Binding an FMN reductase-like protein with a nanobody

The target is an NADPH-dependent FMN reductase-like domain-containing protein from Lactobacillaceae.

Target sequence: MIKIEIIFVNASQNKSGNTSRMGEKYLQGKAYEQMNLVDYKIYQLNQNYSDDQFEQAFSQLNKADWIVLGTPVYWHDMSAYLKTLLERLSQDSHFDDLSGKRISVLIQGSDPSDTIKPVTNIIKRFANSARMEFVDAMEDF

Starting nanobody, numbered sequentially: QLQLVESGGGLVQAGGSMRLSCAASRNIIDYAVGWHRQAPGKQRELVAKIYGLRTTYADSVKGRFTISRDNTKNTVYLQMNSLKVEDTAVYYCAAVDESGDNDYWGQGTQVTVSS

Structure prediction before any mutation:
């Protein structure tokens, strides 16, 4: 059966917190799967451990037609969960498999003003490099 | 309601080519649109899908079939090259909106590949 596959990537330490609620609101009326990065052991570049779960996370992302990233503001930036994922994706041998997918970023925080533009620019650059379609950057709604 | 009408099917010799068209009754820019086929005694299978800029194909047709879309005409195409007898089936256009609650189907068009 033909289907639109949407994945919400929750990059908060809290699986059911404000970032997750932003995702729910943004995707209201749409079926989607949620991936909580806190549940994955995704090590940094050149940290080669046998329990690394990057390939499992990538396999799930690669099923999607539309990837919606949700990040809280941690220390004036995206969460380290999200930053680590982006770095691993950008150097993965299957990076080009992301081509044609849609990508959105939702930025959640009590004072997101100094984070919105820098994080948005990073995601736009990532999308361009991966030949993805950048859809939205959304804050506090 | 979205209506889908297929055309372009018929009889073709093995090794030949054929293009199917799926005309939609309205704008389909936010839909995933694709082609399924059902051979006699077989289950219906997804052959090709287009959503946004992304296309996907069943392994059995990769490199031979190409799905494309013309949004100004609300039409999706399936170009079928290097046709095989096993491609013989009724081909159905299908679409789903972003809610996933509703899917829409055409009436089907017969493709027959003779040896």
């Amino acid at each position: 059966m033909i289907k639109i596959e949407i994945i919400f990537v929750n990059a908060s330490q809290n699986k059911s917190g404000n970032t997750s609620r932003m995702g729910e609101k943004y995707l209201q009326g749409k079926a989607y799967e949620q991936m909580n990065l806190v549940d994955y052991k995704i090590y940094q570049l050149n940290q080669n451990y046998s329990d690394d779960q990057f390939e499992q996370a990538f396999s799930q992302l690669n099923k999607a037609d539309w990837i919606v990233l949700g990040t809280p503001v941690y220390w004036h930036d995206m969460s380290a969960y999200l930053k680590t994922l982006l770095e691993r994706l950008s150097q993965d041998s299957h990076f080009d498999d992301l081509s044609g997918k849609r990508i959105s970023v939702l930025i959640q925080g009590s004072d997101p003003s100094d984070t919105i533009k820098p994080v948005t620019n990073i995601i736009k650059r990532f999308a361009n490099s991966a030949r993805m379609e950048f859809v939205d950057a959304m804050e506090d709604f | 309601q979205l209506q889908l009408v297929e055309s372009g099917g018929g009889l073709v010799q093995a090794g030949g080519s054929m293009r199917l068209s799926c005309a939609a009754s309205r704008n389909i820019i936010d839909y995933a649109v694709g082609w399924h086929r059902q051979a006699p005694g077989k289950q219906r299978e997804l052959v090709a899908k287009i959503y946004g800029l992304r296309t996907t194909y069943a392994d059995s047709v990769k490199g031979r079939f190409t799905i494309s879309r013309d949004n100004t005409k609300n039409t999706v195409y399936l170009q079928m090259n290097s046709l095989k007898v096993e491609d013989t089936a009724v081909y159905y256009c299908a679409a789903v909106d972003e809610s996933g609650d509703n899917d829409y189907w055409g009436q089907g068009t017969q493709v027959t590949v003779s040896s």

All structures and binding changes here come from computational predictions, not measurements.

Problem: Explain what R54→H does to the nanobody's binding.

Solution: It impairs predicted binding. In the binder's CDR2, R54 forms a salt bridge with target D65, hydrogen-bonds to the backbone of target N62 and rests against G100, close to the like-charged K101. The variant cannot be placed reliably, but histidine's rigid ring may fit this spot poorly. The starting sequence remains the working design.

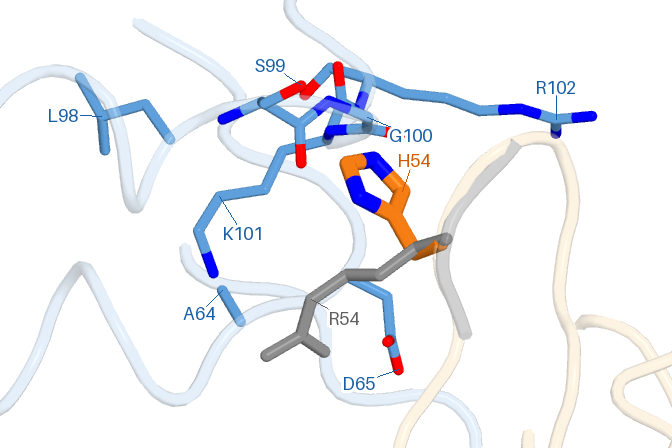
R54→H overlaid on the earlier pose near target D65, G100 and K101, with the old side chain gray, the new one orange and target residues blue. Dashes in these pictures mark polar contacts in a single prediction; some don't hold up in repeat predictions, and the text doesn't count them.

Problem: Is the D30→F variant a poorer binder than the working design?

Solution: Yes, it is predicted to be poorer, and is dropped. D30 in CDR1 only grazes target I4 and R102, and the variant's position is uncertain. Such light contacts do not explain the loss.

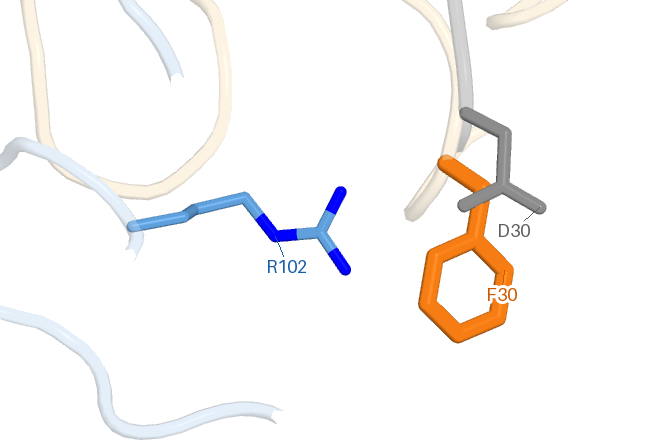
D30→F beside target R102.

Problem: True or false: R54→D makes the nanobody a weaker binder.

Solution: True, modelled binding weakens, so R54 stays. No dependable complex emerges, but aspartate would put a negative charge beside target D65, plausibly turning arginine's salt bridge into a repulsion.

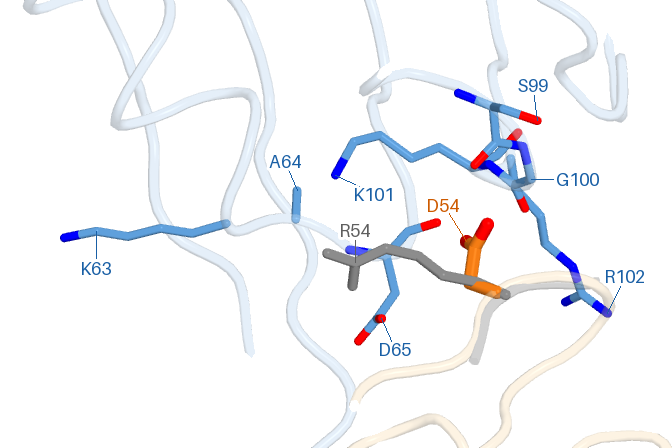
R54→D overlaid on the earlier pose near target D65, G100 and K101.

Problem: What consequence does K49→E have for binding?

Solution: Predicted binding becomes weaker, and the swap is discarded. K49 in CDR2 lies against target I2, hydrogen-bonds to the backbone of target K3 and pairs with D65. The variant's contacts are unresolved, but glutamate cannot donate that hydrogen bond and would probably repel D65.

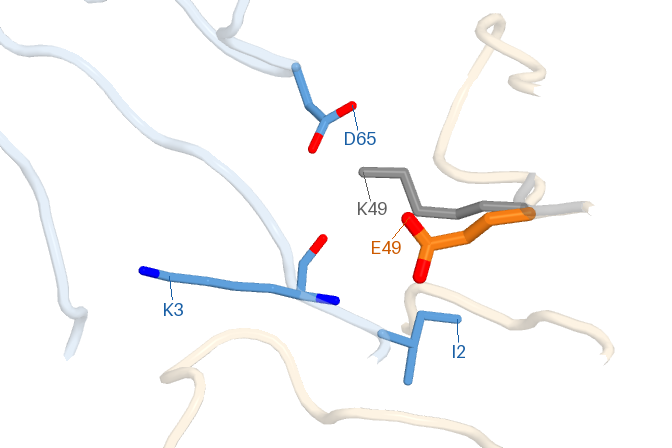
K49→E overlaid on the earlier pose near target I2, K3 and D65.

Problem: Does V96→W leave the nanobody binding better or worse than the working design?

Solution: Worse, by prediction, so valine stays. V96 in CDR3 sits against target I2, K3 and I4, a largely hydrophobic stretch that suits a compact nonpolar side chain. The variant finds no clear placement, perhaps because tryptophan is too bulky here.

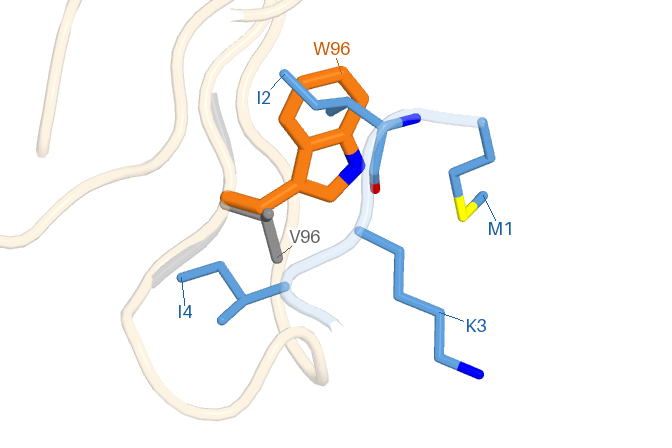
V96→W overlaid on the earlier pose along target M1 to I4.

Problem: Explain what G52→Q does to binding.

Solution: It impairs computed binding and is set aside. G52 in CDR2 just brushes target R102, and the variant has no trustworthy bound structure. The loop may need glycine's backbone freedom, or lack room for a side chain.

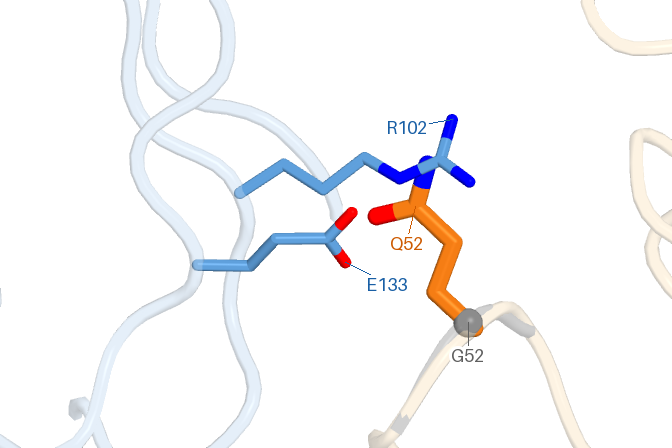
G52→Q overlaid on the earlier pose near target R102 and E133.

Problem: Is the I28→T variant a poorer binder than the working design?

Solution: No, it is predicted to be better, and becomes the working design. Neither isoleucine nor the smaller, more polar threonine keeps contact with the target from this CDR1 position. Contacts therefore do not explain the gain, though an effect on loop shape is possible.

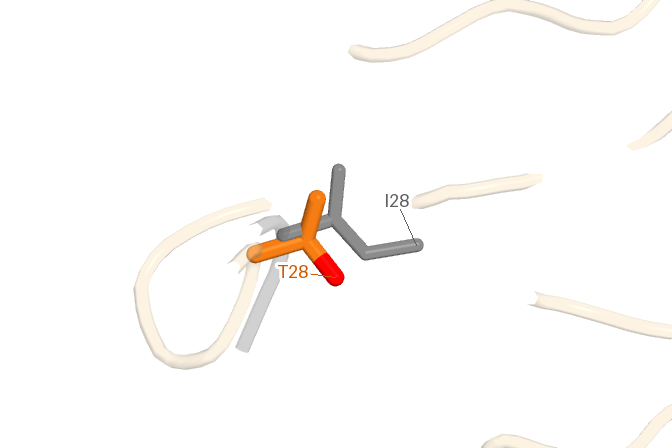
I28→T, with no target residue close enough to draw.

Problem: True or false: E98→Q makes the nanobody a weaker binder.

Solution: True, it is expected to bind more weakly, so E98 stays. This CDR3 glutamate leans on target I4 and K30 and forms a salt bridge with R102. The variant's placement is uncertain, but glutamine keeps the size while removing the charge, suggesting that the charge matters.

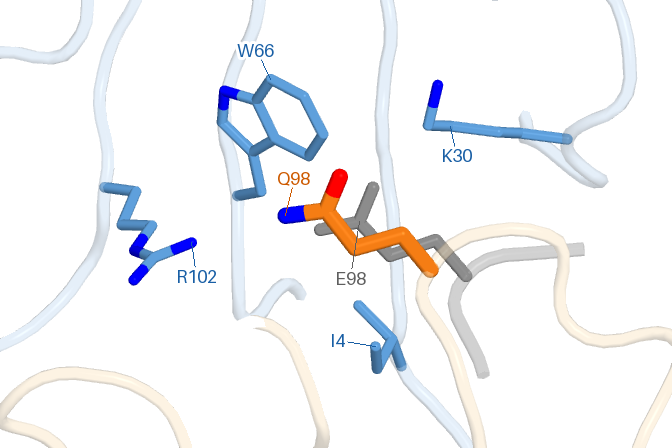
E98→Q among target I4, K30, W66 and R102.

Problem: What consequence does R54→N have for binding?

Solution: Predicted binding becomes stronger, and N54 joins T28 in the working design. Arginine pairs with target D65 but also brings positive charge close to target K101. Asparagine hydrogen-bonds to D65 instead, still rests against G100 and K101, and gains a backbone-to-backbone hydrogen bond with G100. A small neutral amide seems to suit a site flanked by opposite charges, without histidine's ring or aspartate's charge.

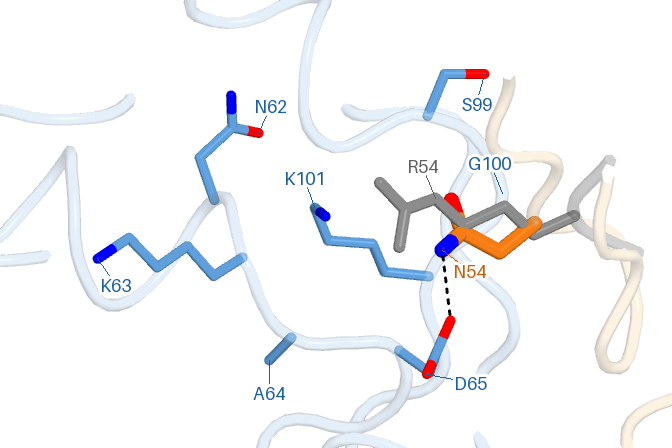
R54→N near target D65, G100 and K101.

Problem: Does D97→V leave the nanobody binding better or worse than the working design?

Solution: Far worse in the prediction, so the swap is dropped. D97 in CDR3 makes only glancing contact with target I4, and the variant yields no reliable complex. That contact cannot account for so large a loss; branched valine may distort the loop between binder V96 and E98.

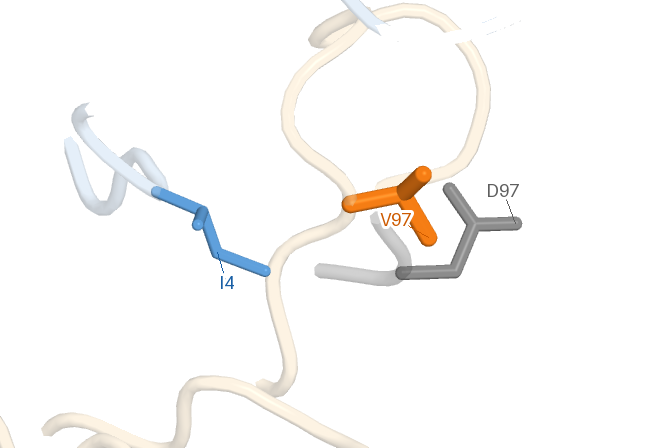
D97→V overlaid on the earlier pose near target I4.

Problem: Explain what D97→M does to binding.

Solution: It impairs modelled binding, and D97 stays. Methionine skims target I4 just as aspartate does, so the contacts offer no explanation. With both hydrophobic replacements losing ground, aspartate may be supporting the loop's shape or its exposure to water.

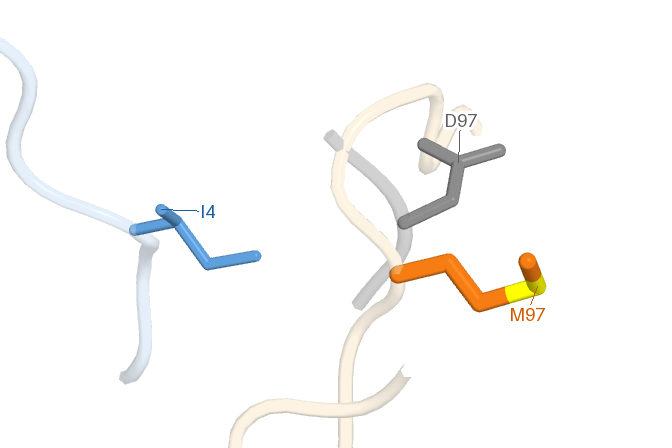
D97→M beside target I4.

Problem: Is the G52→W variant a poorer binder than the working design?

Solution: Yes, it is predicted to be much poorer, and is discarded. Binder G52 lies at the edge of contact with target R102 and E133, while the variant cannot be positioned with confidence. As with glutamine, crowding or backbone strain in CDR2 is a plausible cause.

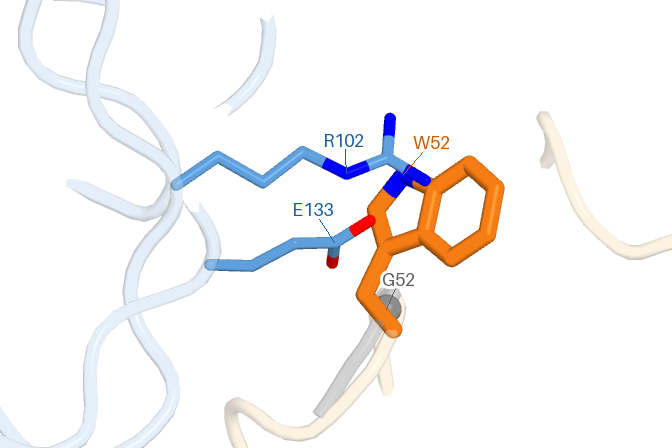
G52→W overlaid on the earlier pose near target R102 and E133.

Problem: True or false: D103→V makes the nanobody a weaker binder.

Solution: False, predicted binding becomes much stronger, and V103 enters the working design. Aspartate at this CDR3 position has no lasting target contact, whereas valine lightly touches target M1 and I2. Replacing a charge with a nonpolar group beside those hydrophobic side chains may help, although such faint contacts hardly explain the size of the gain.

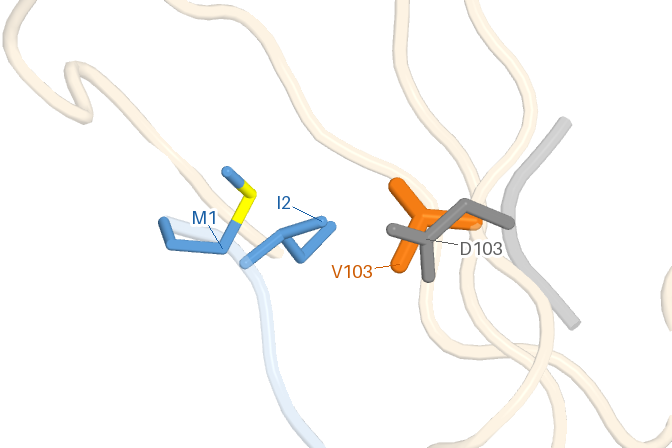
D103→V near target M1 and I2.

Problem: What consequence does S99→I have for binding?

Solution: Computed binding becomes far weaker, so serine stays. S99 in CDR3 only skirts the target loop of G29, K30 and A31. The variant's contacts are unknown, but a larger, nonpolar side chain may crowd that loop or unsettle the neighbouring binder E98.

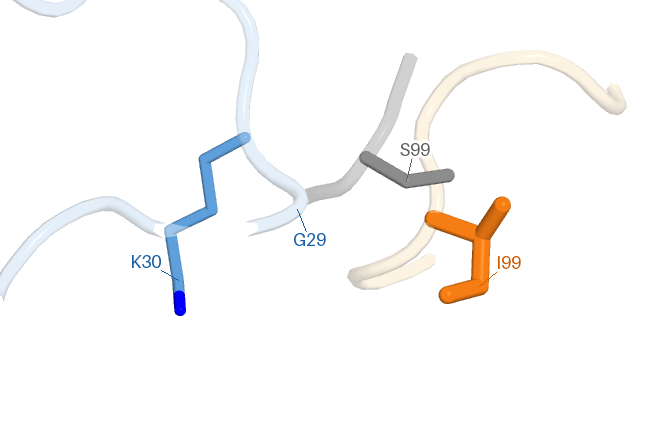
S99→I overlaid on the earlier pose near target G29 and K30.

Problem: Does Y51→D leave the nanobody binding better or worse than the working design?

Solution: Much worse, as modelled, and the swap is rejected. Y51 in CDR2 lies against target I4, D65 and R102 and hydrogen-bonds to R102. No convincing complex emerges with aspartate, which probably gives up the ring's broad packing while bringing a like charge toward D65.

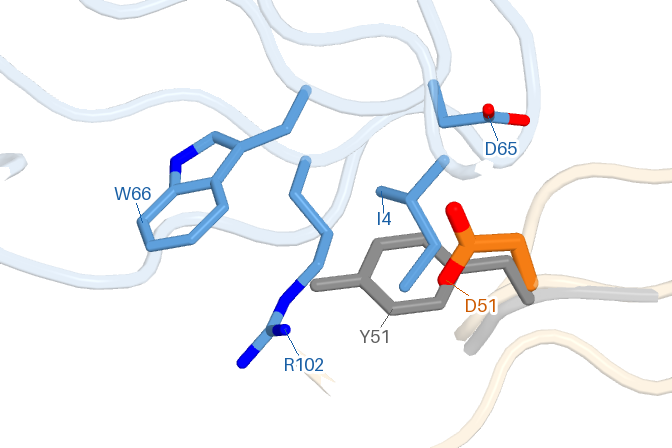
Y51→D overlaid on the earlier pose near target I4, D65 and R102.

Problem: Explain what V33→W does to binding.

Solution: It impairs predicted binding, so V33 stays. Either side chain at this CDR1 position scarcely reaches target I2, but with tryptophan the adjacent binder A32 loses its packing against I2. The extra bulk appears to disturb a neighbour without adding useful contact.

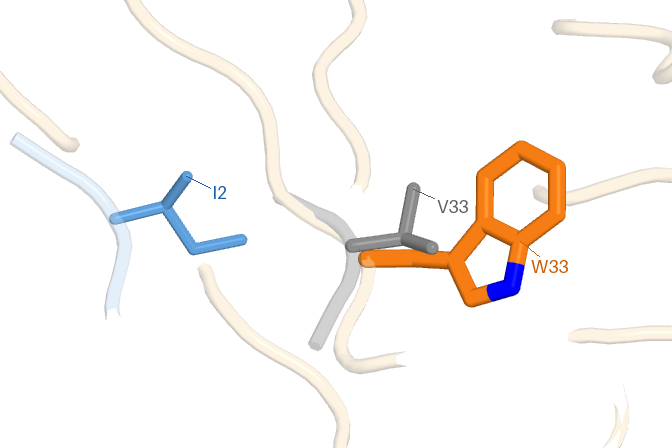
V33→W beside target I2.

Problem: Is the E98→W variant a poorer binder than the working design?

Solution: Yes, it is expected to be far poorer, and is not kept. Tryptophan still rests on target K30 but loses glutamate's packing against I4 and its salt bridge with R102. Elsewhere, binder V103 gains packing against target M1 while binder H36 loses it. Together with E98→Q, this points to a need for negative charge beside R102.

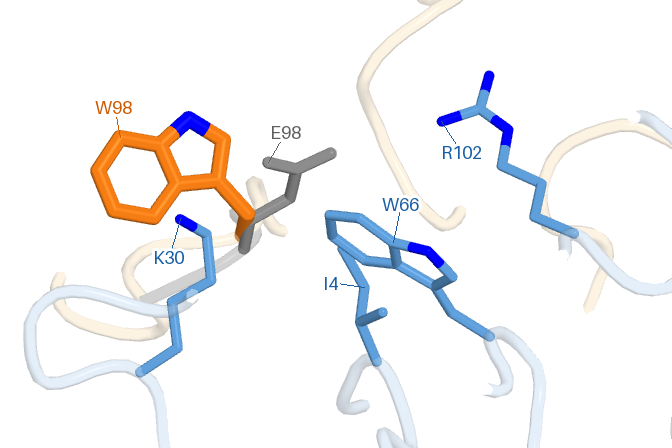
E98→W among target I4, K30, W66 and R102.

The best design overall is I28→T/R54→N/D103→V, which has a confidently modelled interface and is predicted to bind far better than the starting nanobody.

Final sequence: QLQLVESGGGLVQAGGSMRLSCAASRNTIDYAVGWHRQAPGKQRELVAKIYGLNTTYADSVKGRFTISRDNTKNTVYLQMNSLKVEDTAVYYCAAVDESGDNVYWGQGTQVTVSS

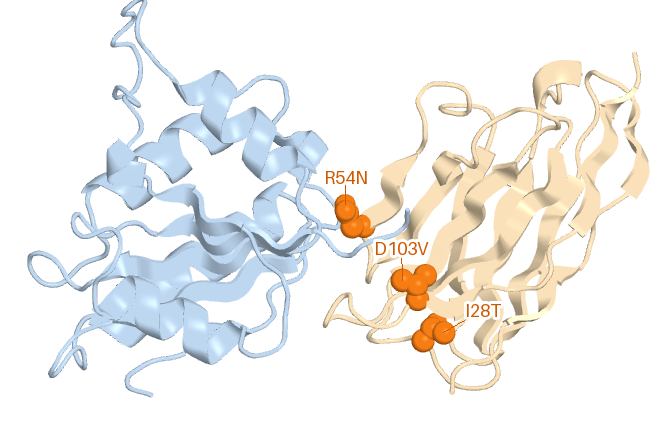
The final complex, with the target pale blue, the binder pale orange and the side chains changed by I28→T/R54→N/D103→V as orange spheres.

The predictions favor a binder that covers the target's N-terminal stretch, M1 to I4, with a largely uncharged surface. The binder's compact A32 and V96 and its framework rings H36 and W105 supply that packing, with valine preferred to aspartate nearby at 103. Around the target's charged residues, they favor a positive K49 for target D65, a negative E98 for target R102, and an aromatic Y51 spanning both. At binder position 54, between target D65 and K101, neutral asparagine does best of the residues tried. Away from the contacts, threonine is preferred to isoleucine at 28.

The predictions argue against acids at binder positions 49, 51 and 54, added bulk at 33, 52, 96 and 99, and removing the charge at 98. They also disfavor the hydrophobic replacements tried for binder D30 and D97, so a residue with little target contact is not necessarily free to change.